An arginine on a surface loop is the most distinctive residue of this site on the archaeal large ribosomal subunit protein uL30. Other arginines lie around it, along with a valine and a stretch containing histidine and proline. The binder is a helical minibinder of 80 residues.

Target sequence: MTFLVIRVRSDRGVKPKIKDTMSMLNLTRVNHAVLIPDTPAYSGMLHKAKDYITWGEVDADTIATLISERGRLVGDKPVTNASVKAGSDFSTIKAVSKAIASGDAGTGDIDGMKPVFRLHPPRGPRAGVESSAALLLEEPSDSEATPSPSLLEG

Starting design: GKKEMEELAEKLRKYYKEFDFELNEIDELIEKIKKDKDLEYVKRELEWEKEEMLYEAEVVYYIEGLMSEEEYEKIKKDLQ

Predicted complex (target, then binder):
Amino acid sequence: MTFLVIRVRSDRGVKPKIKDTMSMLNLTRVNHAVLIPDTPAYSGMLHKAKDYITWGEVDADTIATLISERGRLVGDKPVTNASVKAGSDFSTIKAVSKAIASGDAGTGDIDGMKPVFRLHPPRGPRAGVESSAALLLEEPSDSEATPSPSLLEG
Amino acid sequence: GKKEMEELAEKLRKYYKEFDFELNEIDELIEKIKKDKDLEYVKRELEWEKEEMLYEAEVVYYIEGLMSEEEYEKIKKDLQ
């Protein structure tokens, strides 16, 4: 099982231990993201930095889109099916994305791939309403499912 | 052009200092500009760094409430 982790708050006023934890996750700027496996060590890091990040489980289709759109190799080149075939045991982005989603692989299994995804920042009127985390992750919530639109919320 | 890239890089370096970002990445870009190396890459990277800096400021202003409206508007004006 693999989490997408997105940094959502700045370094302003951040305690050194938390800043170090985010640096160890390669999350040095707002709207940077990483894919990490569900391990006790990573879970501890996520909870330490919880006020500055958001995370959730992601499926293979979302991972494939993320790698295709934002994945970068050393030299700032995009990740392609050809680069995945040349630099891993997988033949395509879809194949490696399925393995990443299940926790059987990581981005480190693709030669030269950078561990950080630089998400495109939402700016202007929509930035105050939506974040990159909301666009890429299901809402993390223990609330009841309420599928219908509600005019009461306005 | 090269002059526009130098001006943007200097403005970004100033804000990197104010936001306590590491300067090594922006300093590498400034050195490439001075040496006329990889200018297409430097131009793309500076535009991306500008967009990230603007978003960082937006988060500090709207979400964290740790920046005045005057400071936020100044950053937007400087980096536009």
């Amino acid at each position: 099982m693999t989490f997408l982790v997105i940094r959502v708050r700045s370094d302003r006023g951040v305690k050194p231990k938390i800043k170090d934890t985010m640096s160890m996750l390669n999350l040095t700027r707002v709207n940077h993201a990483v894919l990490i496996p569900d391990t006790p060590a990573y879970s501890g890091m996520l909870h330490k930095a919880k006020d500055y990040i958001t995370w959730g489980e992601v499926d293979a289709d979302t991972i494939a889109t993320l790698i295709s759109e934002r994945g970068r190799l050393v030299g700032d080149k995009p990740v392609t099916n050809a680069s995945v075939k040349a630099g891993s045991d997988f033949s395509t982005i879809k194949a490696v994305s399925k393995a990443i989603a299940s926790g059987d692989a990581g981005t480190g299994d693709i030669d030269g791939m950078k561990p950080v995804f630089r998400l495109h920042p939402p700016r202007g009127p929509r930035a105050g309403v939506e974040s990159s985390a909301a666009l890429l992750l299901e809402e993390p919530s223990d609330s009841e499912a309420t599928p219908s639109p509600s005019l009461l919320e306005g | 052009g090269k002059k526009e890239m130098e001006e943007l890089a200097e403005k970004l370096r100033k804000y990197y200092k104010e936001f306590d970002f590491e300067l090594n990445e922006i300093d590498e870009l400034i050195e490439k500009i001075k040496k006329d190396k990889d200018l297409e890459y430097v131009k793309r990277e500076l535009e991306w760094e500008k967009e990230e800096m603007l978003y960082e400021a937006e988060v500090v202003y709207y979400i964290e409430g740790l920046m005045s409206e005057e400071e936020y508007e100044k950053i937007k004006k400087d980096l536009q």

Every structure here is a prediction, and every statement about binding is inferred from those predictions, with nothing measured.

That loop arginine is the target's Arg29. The binder meets it, and the target's Arg118, largely through its third helix. Each variant edits the best design so far, initially the starting design, and is compared with it.

The first variant is E49Y+L54E. The binder's Glu49 forms salt bridges with the target's Arg29 and Arg118, while Leu54 has no lasting contact. Predicted binding is far weaker, and the binder cannot be placed reliably. Tyrosine lacks the charge to pair with the arginines, a plausible cause, although replacing Leu54 could also disturb the fold.

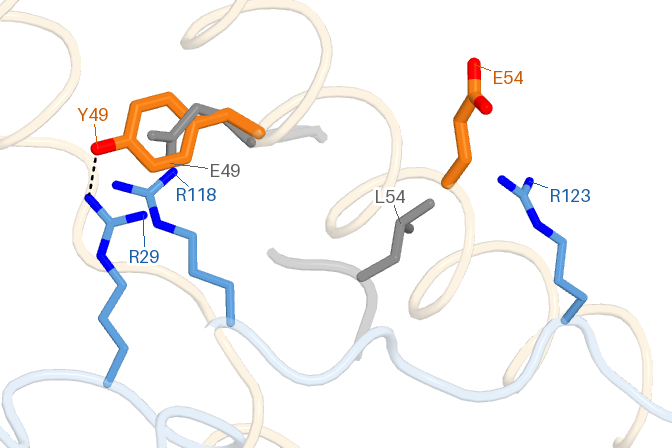
E49Y+L54E near the target's Arg29, Arg118 and Arg123, with old side chains gray, new ones orange and target residues blue. These views use one predicted model apiece and draw its polar contacts as dashes; some don't hold up in repeat predictions, and the text doesn't count them.

In E52W+E56D, the binder's Glu52 pairs with the same arginines and hydrogen-bonds to the target's His32, while Glu56 lies against the target's Ser10 and Val30 and bonds to the latter's backbone. The variant scores far below the starting design, with no dependable binding geometry. Tryptophan puts neutral bulk among positive charges, and aspartate may be too short to reach the backbone.

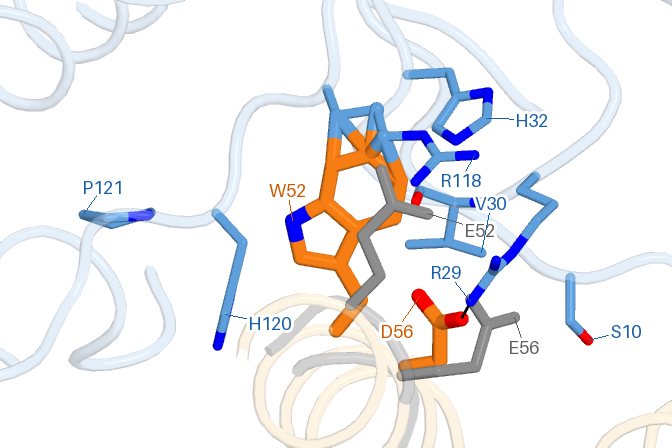
E52W+E56D with the target's Ser10, Arg29, Val30, His32 and Arg118.

F21K+W48M replaces the binder's Phe21, which rests on the target's Arg29, and Trp48, which rests on Arg118 and His120. The pair is computed to be highly unfavorable, leaving the arrangement uncertain. Both edits remove rings that can lie flat against arginine, and lysine may add repulsion.

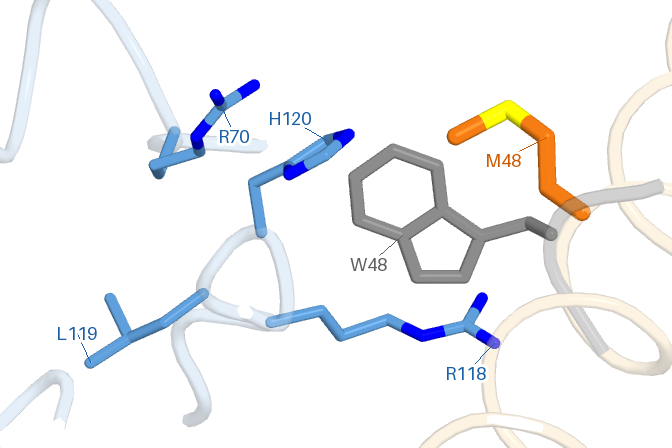
W48M, overlaid on the earlier pose, with the target's Arg70, Arg118 and His120.

E10K+F21M+E49L changes the binder's Glu10, which has no regular target partner, along with Phe21 and Glu49, both partners of the target's Arg29. This is expected to be a much weaker binder, and no convincing complex emerges. Arg29 probably suffers from losing a ring and a countercharge at once.

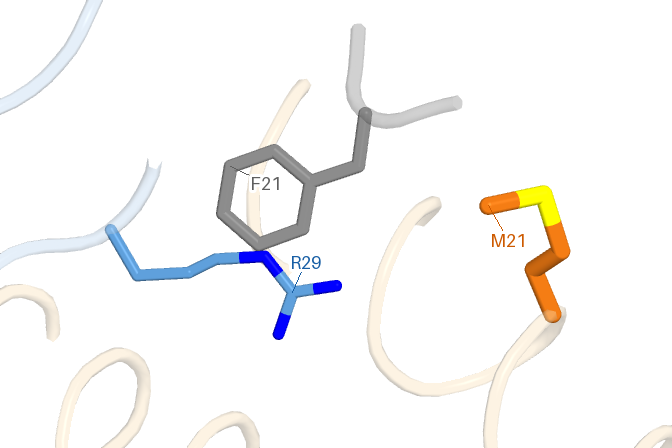
F21M, overlaid on the earlier pose, beside the target's Arg29.

Next comes F19D+Y55R. The binder's Phe19 only grazes the target's Arg12, whereas Tyr55 nestles against Val30, Asn31, Pro121 and Pro122. The edits are predicted to destabilize the complex severely, and its geometry is unresolved. Arginine seems ill suited to this largely nonpolar patch, and aspartate may weaken the binder's own packing.

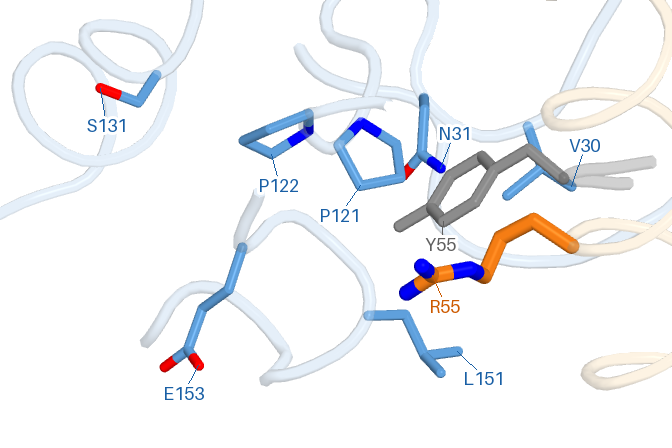
Y55R with the target's Val30, Asn31, Pro121 and Pro122.

E51D+L66I alters the binder's Glu51, which brushes the target's Pro121 and Arg123, and Leu66, which leans on Arg12 and hydrogen-bonds to it through the backbone. Predicted binding is weaker. Asp51 gains a salt bridge to Arg123, while Ile66 keeps the packing but loses the hydrogen bond. Branching near the backbone may shift this loop, though the contacts leave the cause unsettled.

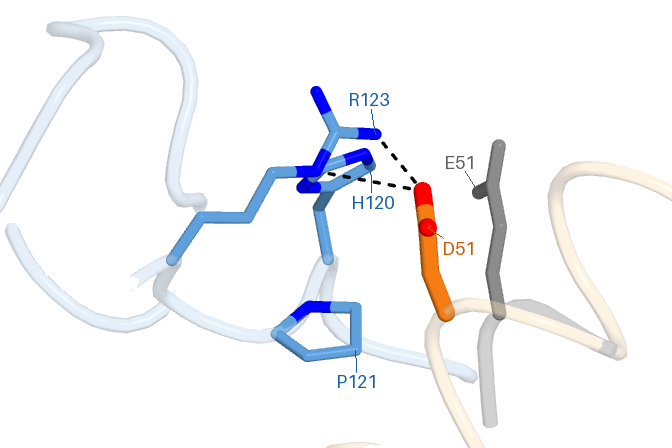
E51D with the target's His120, Pro121 and Arg123.

Y55V+L66E revisits the binder's Tyr55, on the target's valine and proline patch, and Leu66, on Arg12. It scores well below the starting design. Val55 reaches only the target's Val30 and His120, and Glu66 hardly meets Arg12 despite its opposite charge. The binder's Glu51 picks up Pro122, but Glu64 stops packing against Ser10. Reduced nonpolar coverage is a likely explanation.

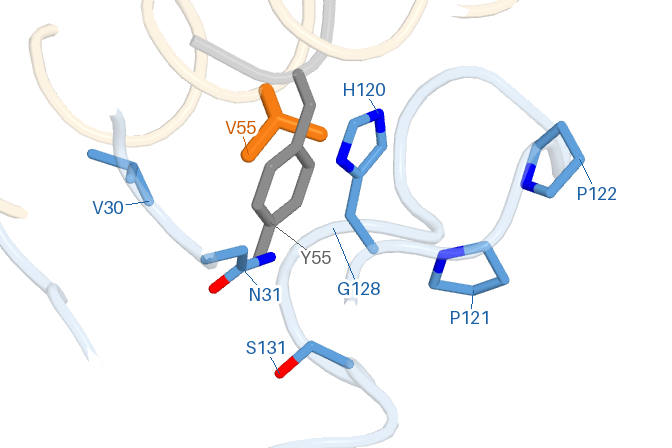
Y55V with the target's Val30, Asn31, His120, Pro121 and Pro122.

E49K+E56H replaces the binder's arginine-bridging Glu49 and Glu56, the partner of the target's Val30 backbone. The combination is computed to be unfavorable. Lys49 now faces like charges on Arg29 and Arg118, and His56 retains only the contact with Ser10. The binder's Asp20 and Glu52 lose their bridges to Lys19 and Arg118, respectively, and Val59 leaves Val30, suggesting that the disturbance spreads.

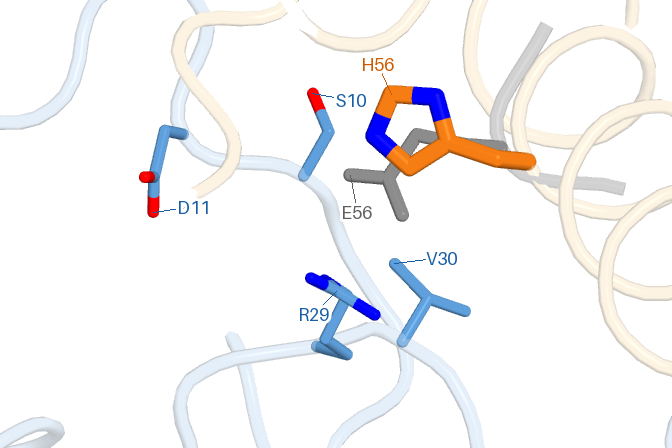
E56H with the target's Ser10, Arg29 and Val30.

W48K+E58D+E64K changes the binder's Trp48, on the target's Arg118 and His120; Glu58, which skims Gly124; and Glu64, which lies against Arg9 and hydrogen-bonds to Ser10. A far weaker binder is expected, with no trustworthy placement. The lysines probably bring repulsion to an already positive surface.

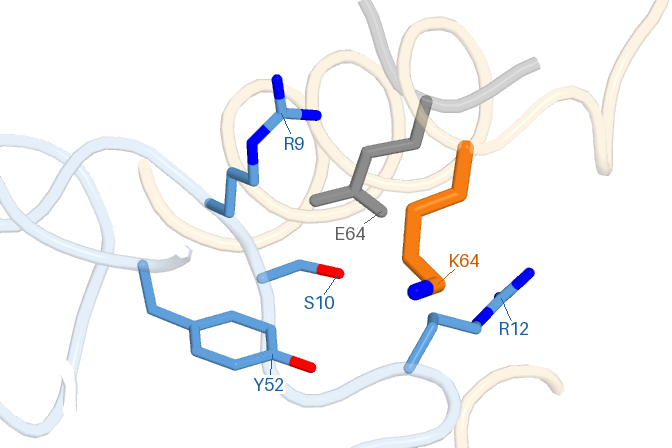
E64K, overlaid on the earlier pose, with the target's Arg9, Ser10 and Arg12.

In E45R+W48F, the binder's Glu45 pairs with the target's Arg118 but also sits near the like-charged Asp76, and Trp48 covers Arg118 and His120. The edits are predicted to stabilize the complex, and the variant becomes the best design so far. Arg45 forms a salt bridge with Asp76, though it lies near Arg118. Phe48 keeps the old contacts and adds Arg70 and Pro121, while the binder's Glu51 gains a hydrogen bond to His120. Better charge matching and a snugger ring could each contribute.

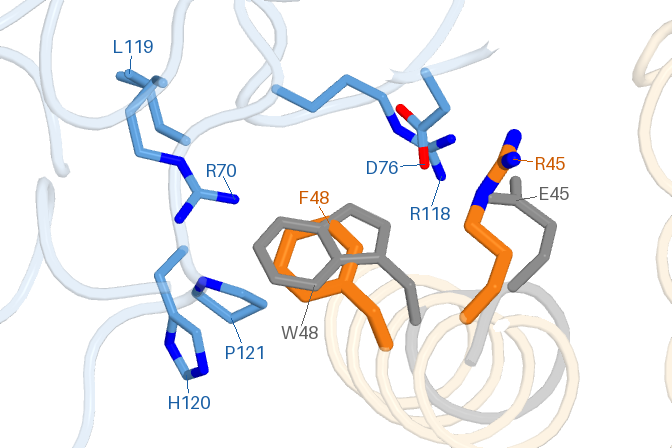
E45R+W48F with the target's Arg70, Asp76, Arg118, His120 and Pro121.

On this new background, F21W+Y55N exchanges the binder's ring on the target's Arg29 and its ring on Val30 and the prolines. Predicted binding is much weaker, and the pose is indeterminate. Asparagine is probably too small and polar for the patch, and tryptophan may not fit where phenylalanine does.

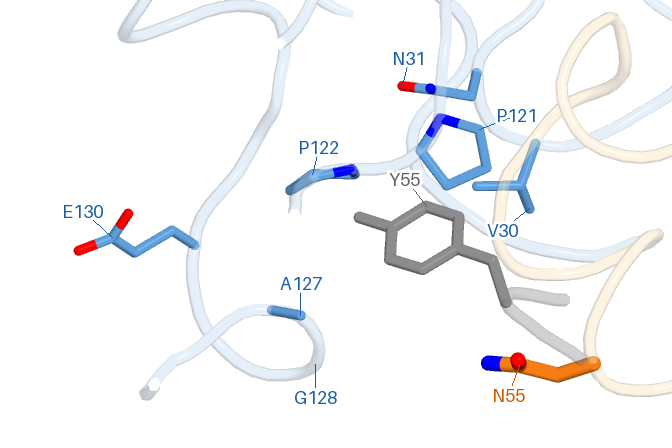
Y55N, overlaid on the earlier pose, with the target's Val30, Asn31, Pro121 and Pro122.

E6F+F21E changes the binder's Glu6, which makes no consistent contact, and Phe21, against the target's Arg29. It scores far below the best design so far and yields no reliable complex. An acid might seem a natural partner for arginine, but phenylalanine's packing may matter more here, or the new Phe6 may be harmful.

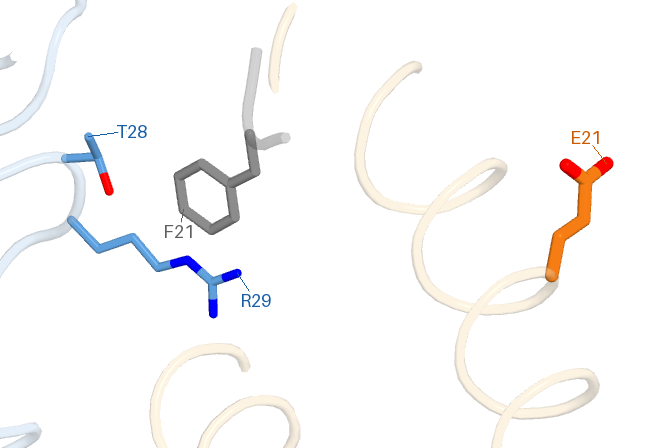
F21E, overlaid on the earlier pose, with the target's Thr28 and Arg29.

E49R+E52R+Y55W replaces the binder's glutamates between the target's Arg29 and Arg118, and the tyrosine over Val30. The set is computed to be strongly unfavorable, with the binder's position in doubt. Arginines facing arginines offer a ready explanation, and the effect of tryptophan cannot be separated.

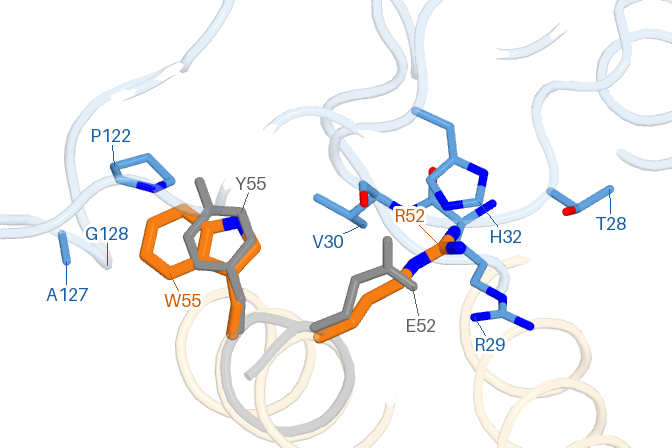
Y55W and E52R, overlaid on the earlier pose, with the target's Arg29, Val30, His32 and Pro122.

In E18W+E25Q+L66V, the binder's Glu18 has no stable partner, Glu25 by now pairs with the target's Arg118, and Leu66 rests on Arg12. This variant is expected to be a far weaker binder, and its docking is unclear. Glutamine cannot make the salt bridge and valine offers less surface, either of which could be costly.

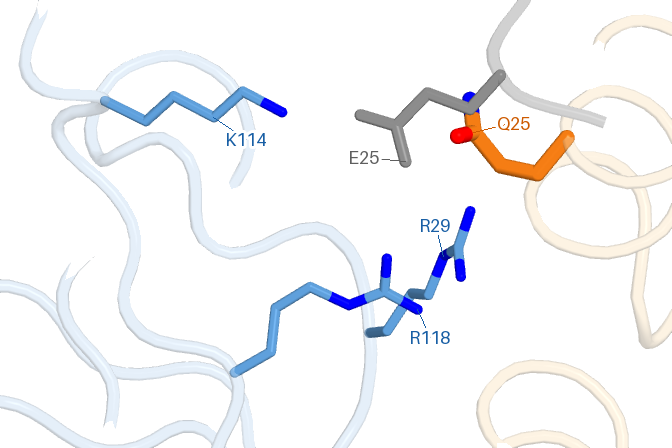
E25Q, overlaid on the earlier pose, with the target's Arg29, Lys114 and Arg118.

D20N+V60K+L66G alters the binder's Asp20, paired with the target's Lys19 but close to Asp11, and Val60 and Leu66, which both contact Arg12. The edits are predicted to destabilize the complex greatly, and no credible arrangement is found. Arg12 would trade its nonpolar neighbors for a like charge and a gap, which may outweigh any relief near Asp11.

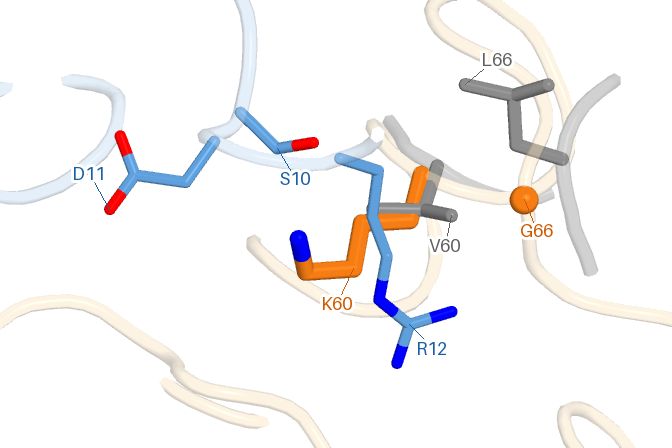
V60K and L66G, overlaid on the earlier pose, with the target's Ser10, Asp11 and Arg12.

Y16L+E51M+I63V also changes several contacts. The binder's Tyr16 packs against and hydrogen-bonds to the target's Arg29, Glu51 bonds to His120 and pairs with Arg123, and Ile63 touches Arg9 and Gly128. Predicted binding is stronger, so these edits are carried forward. Met51 lies against His120 and Pro121, while Phe48 gives up Pro121. Leu16 scarcely reaches Arg29, and Val63 keeps only Arg9. Methionine's flexible, nonpolar chain may suit the histidine and proline rings, but no variant isolates it.

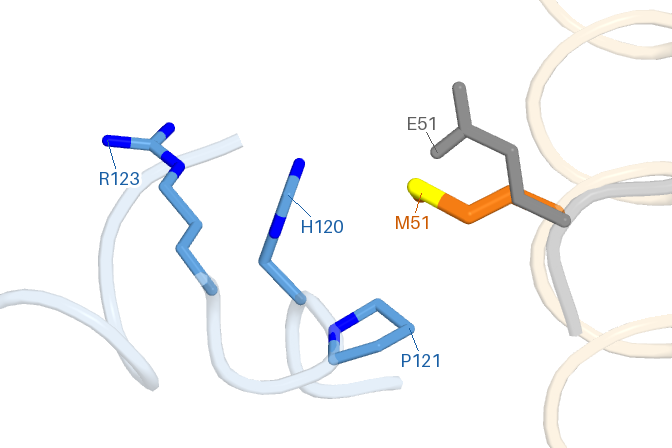
E51M with the target's His120, Pro121 and Arg123.

E22F+R45V changes the binder's Glu22, at the fringe of the target's Arg29, and Arg45, which packs against and pairs with Asp76. It scores below the best design so far. Phe22 finds no steady partner, Val45 only just reaches Asp76, and the binder's Val63 loses Arg9. The missing salt bridge is a likely cause, in keeping with the earlier gain when Arg45 was introduced.

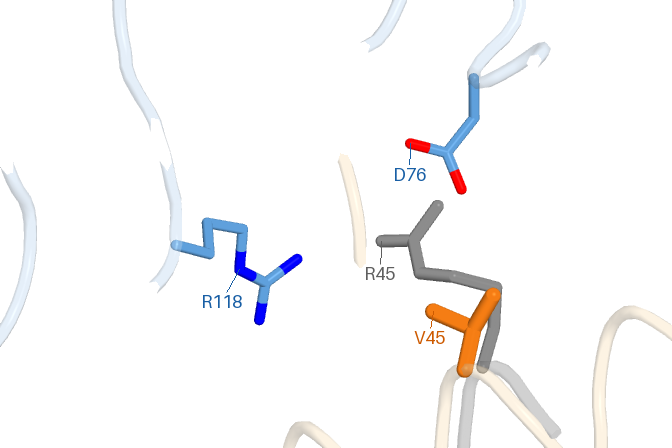
R45V with the target's Asp76 and Arg118.

The best design overall carries Y16L+E45R+W48F+E51M+I63V. It is expected to be a far stronger binder than the starting design, and its interface is modelled with confidence.

Final design: GKKEMEELAEKLRKYLKEFDFELNEIDELIEKIKKDKDLEYVKRRLEFEKMEMLYEAEVVYYVEGLMSEEEYEKIKKDLQ

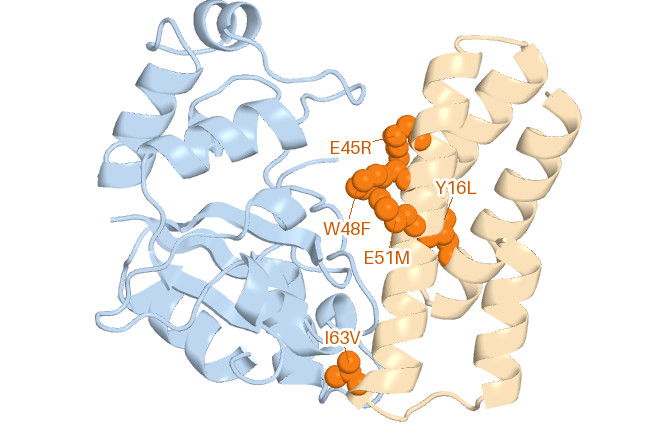
The final complex, with the target pale blue, the binder pale orange and the side chains that differ from the start as orange spheres.

Because the edits came in groups, preferences at single positions remain inferences. The predictions favor an acidic center, with the binder's Glu49 and Glu52 bridging the target's Arg29 and Arg118, and Glu25 pairing with Lys114 and Arg118. Around it they favor rings: the binder's Phe21 on Arg29, Phe48 on Arg70, Arg118 and His120, and Tyr55 over Val30 and the prolines. Position 51 appears to suit methionine, and position 45 an arginine that can reach the target's Asp76.

Farther along, the predictions favor keeping the binder's Glu56 and Glu64 for hydrogen bonds to the target's Val30 and Ser10, and nonpolar Val60 and Leu66 against Arg12, which Glu71 also pairs with. They argue against positive charges facing the arginines without an acidic partner, against neutralizing the central glutamates, and against small or strongly polar replacements for the aromatic rings.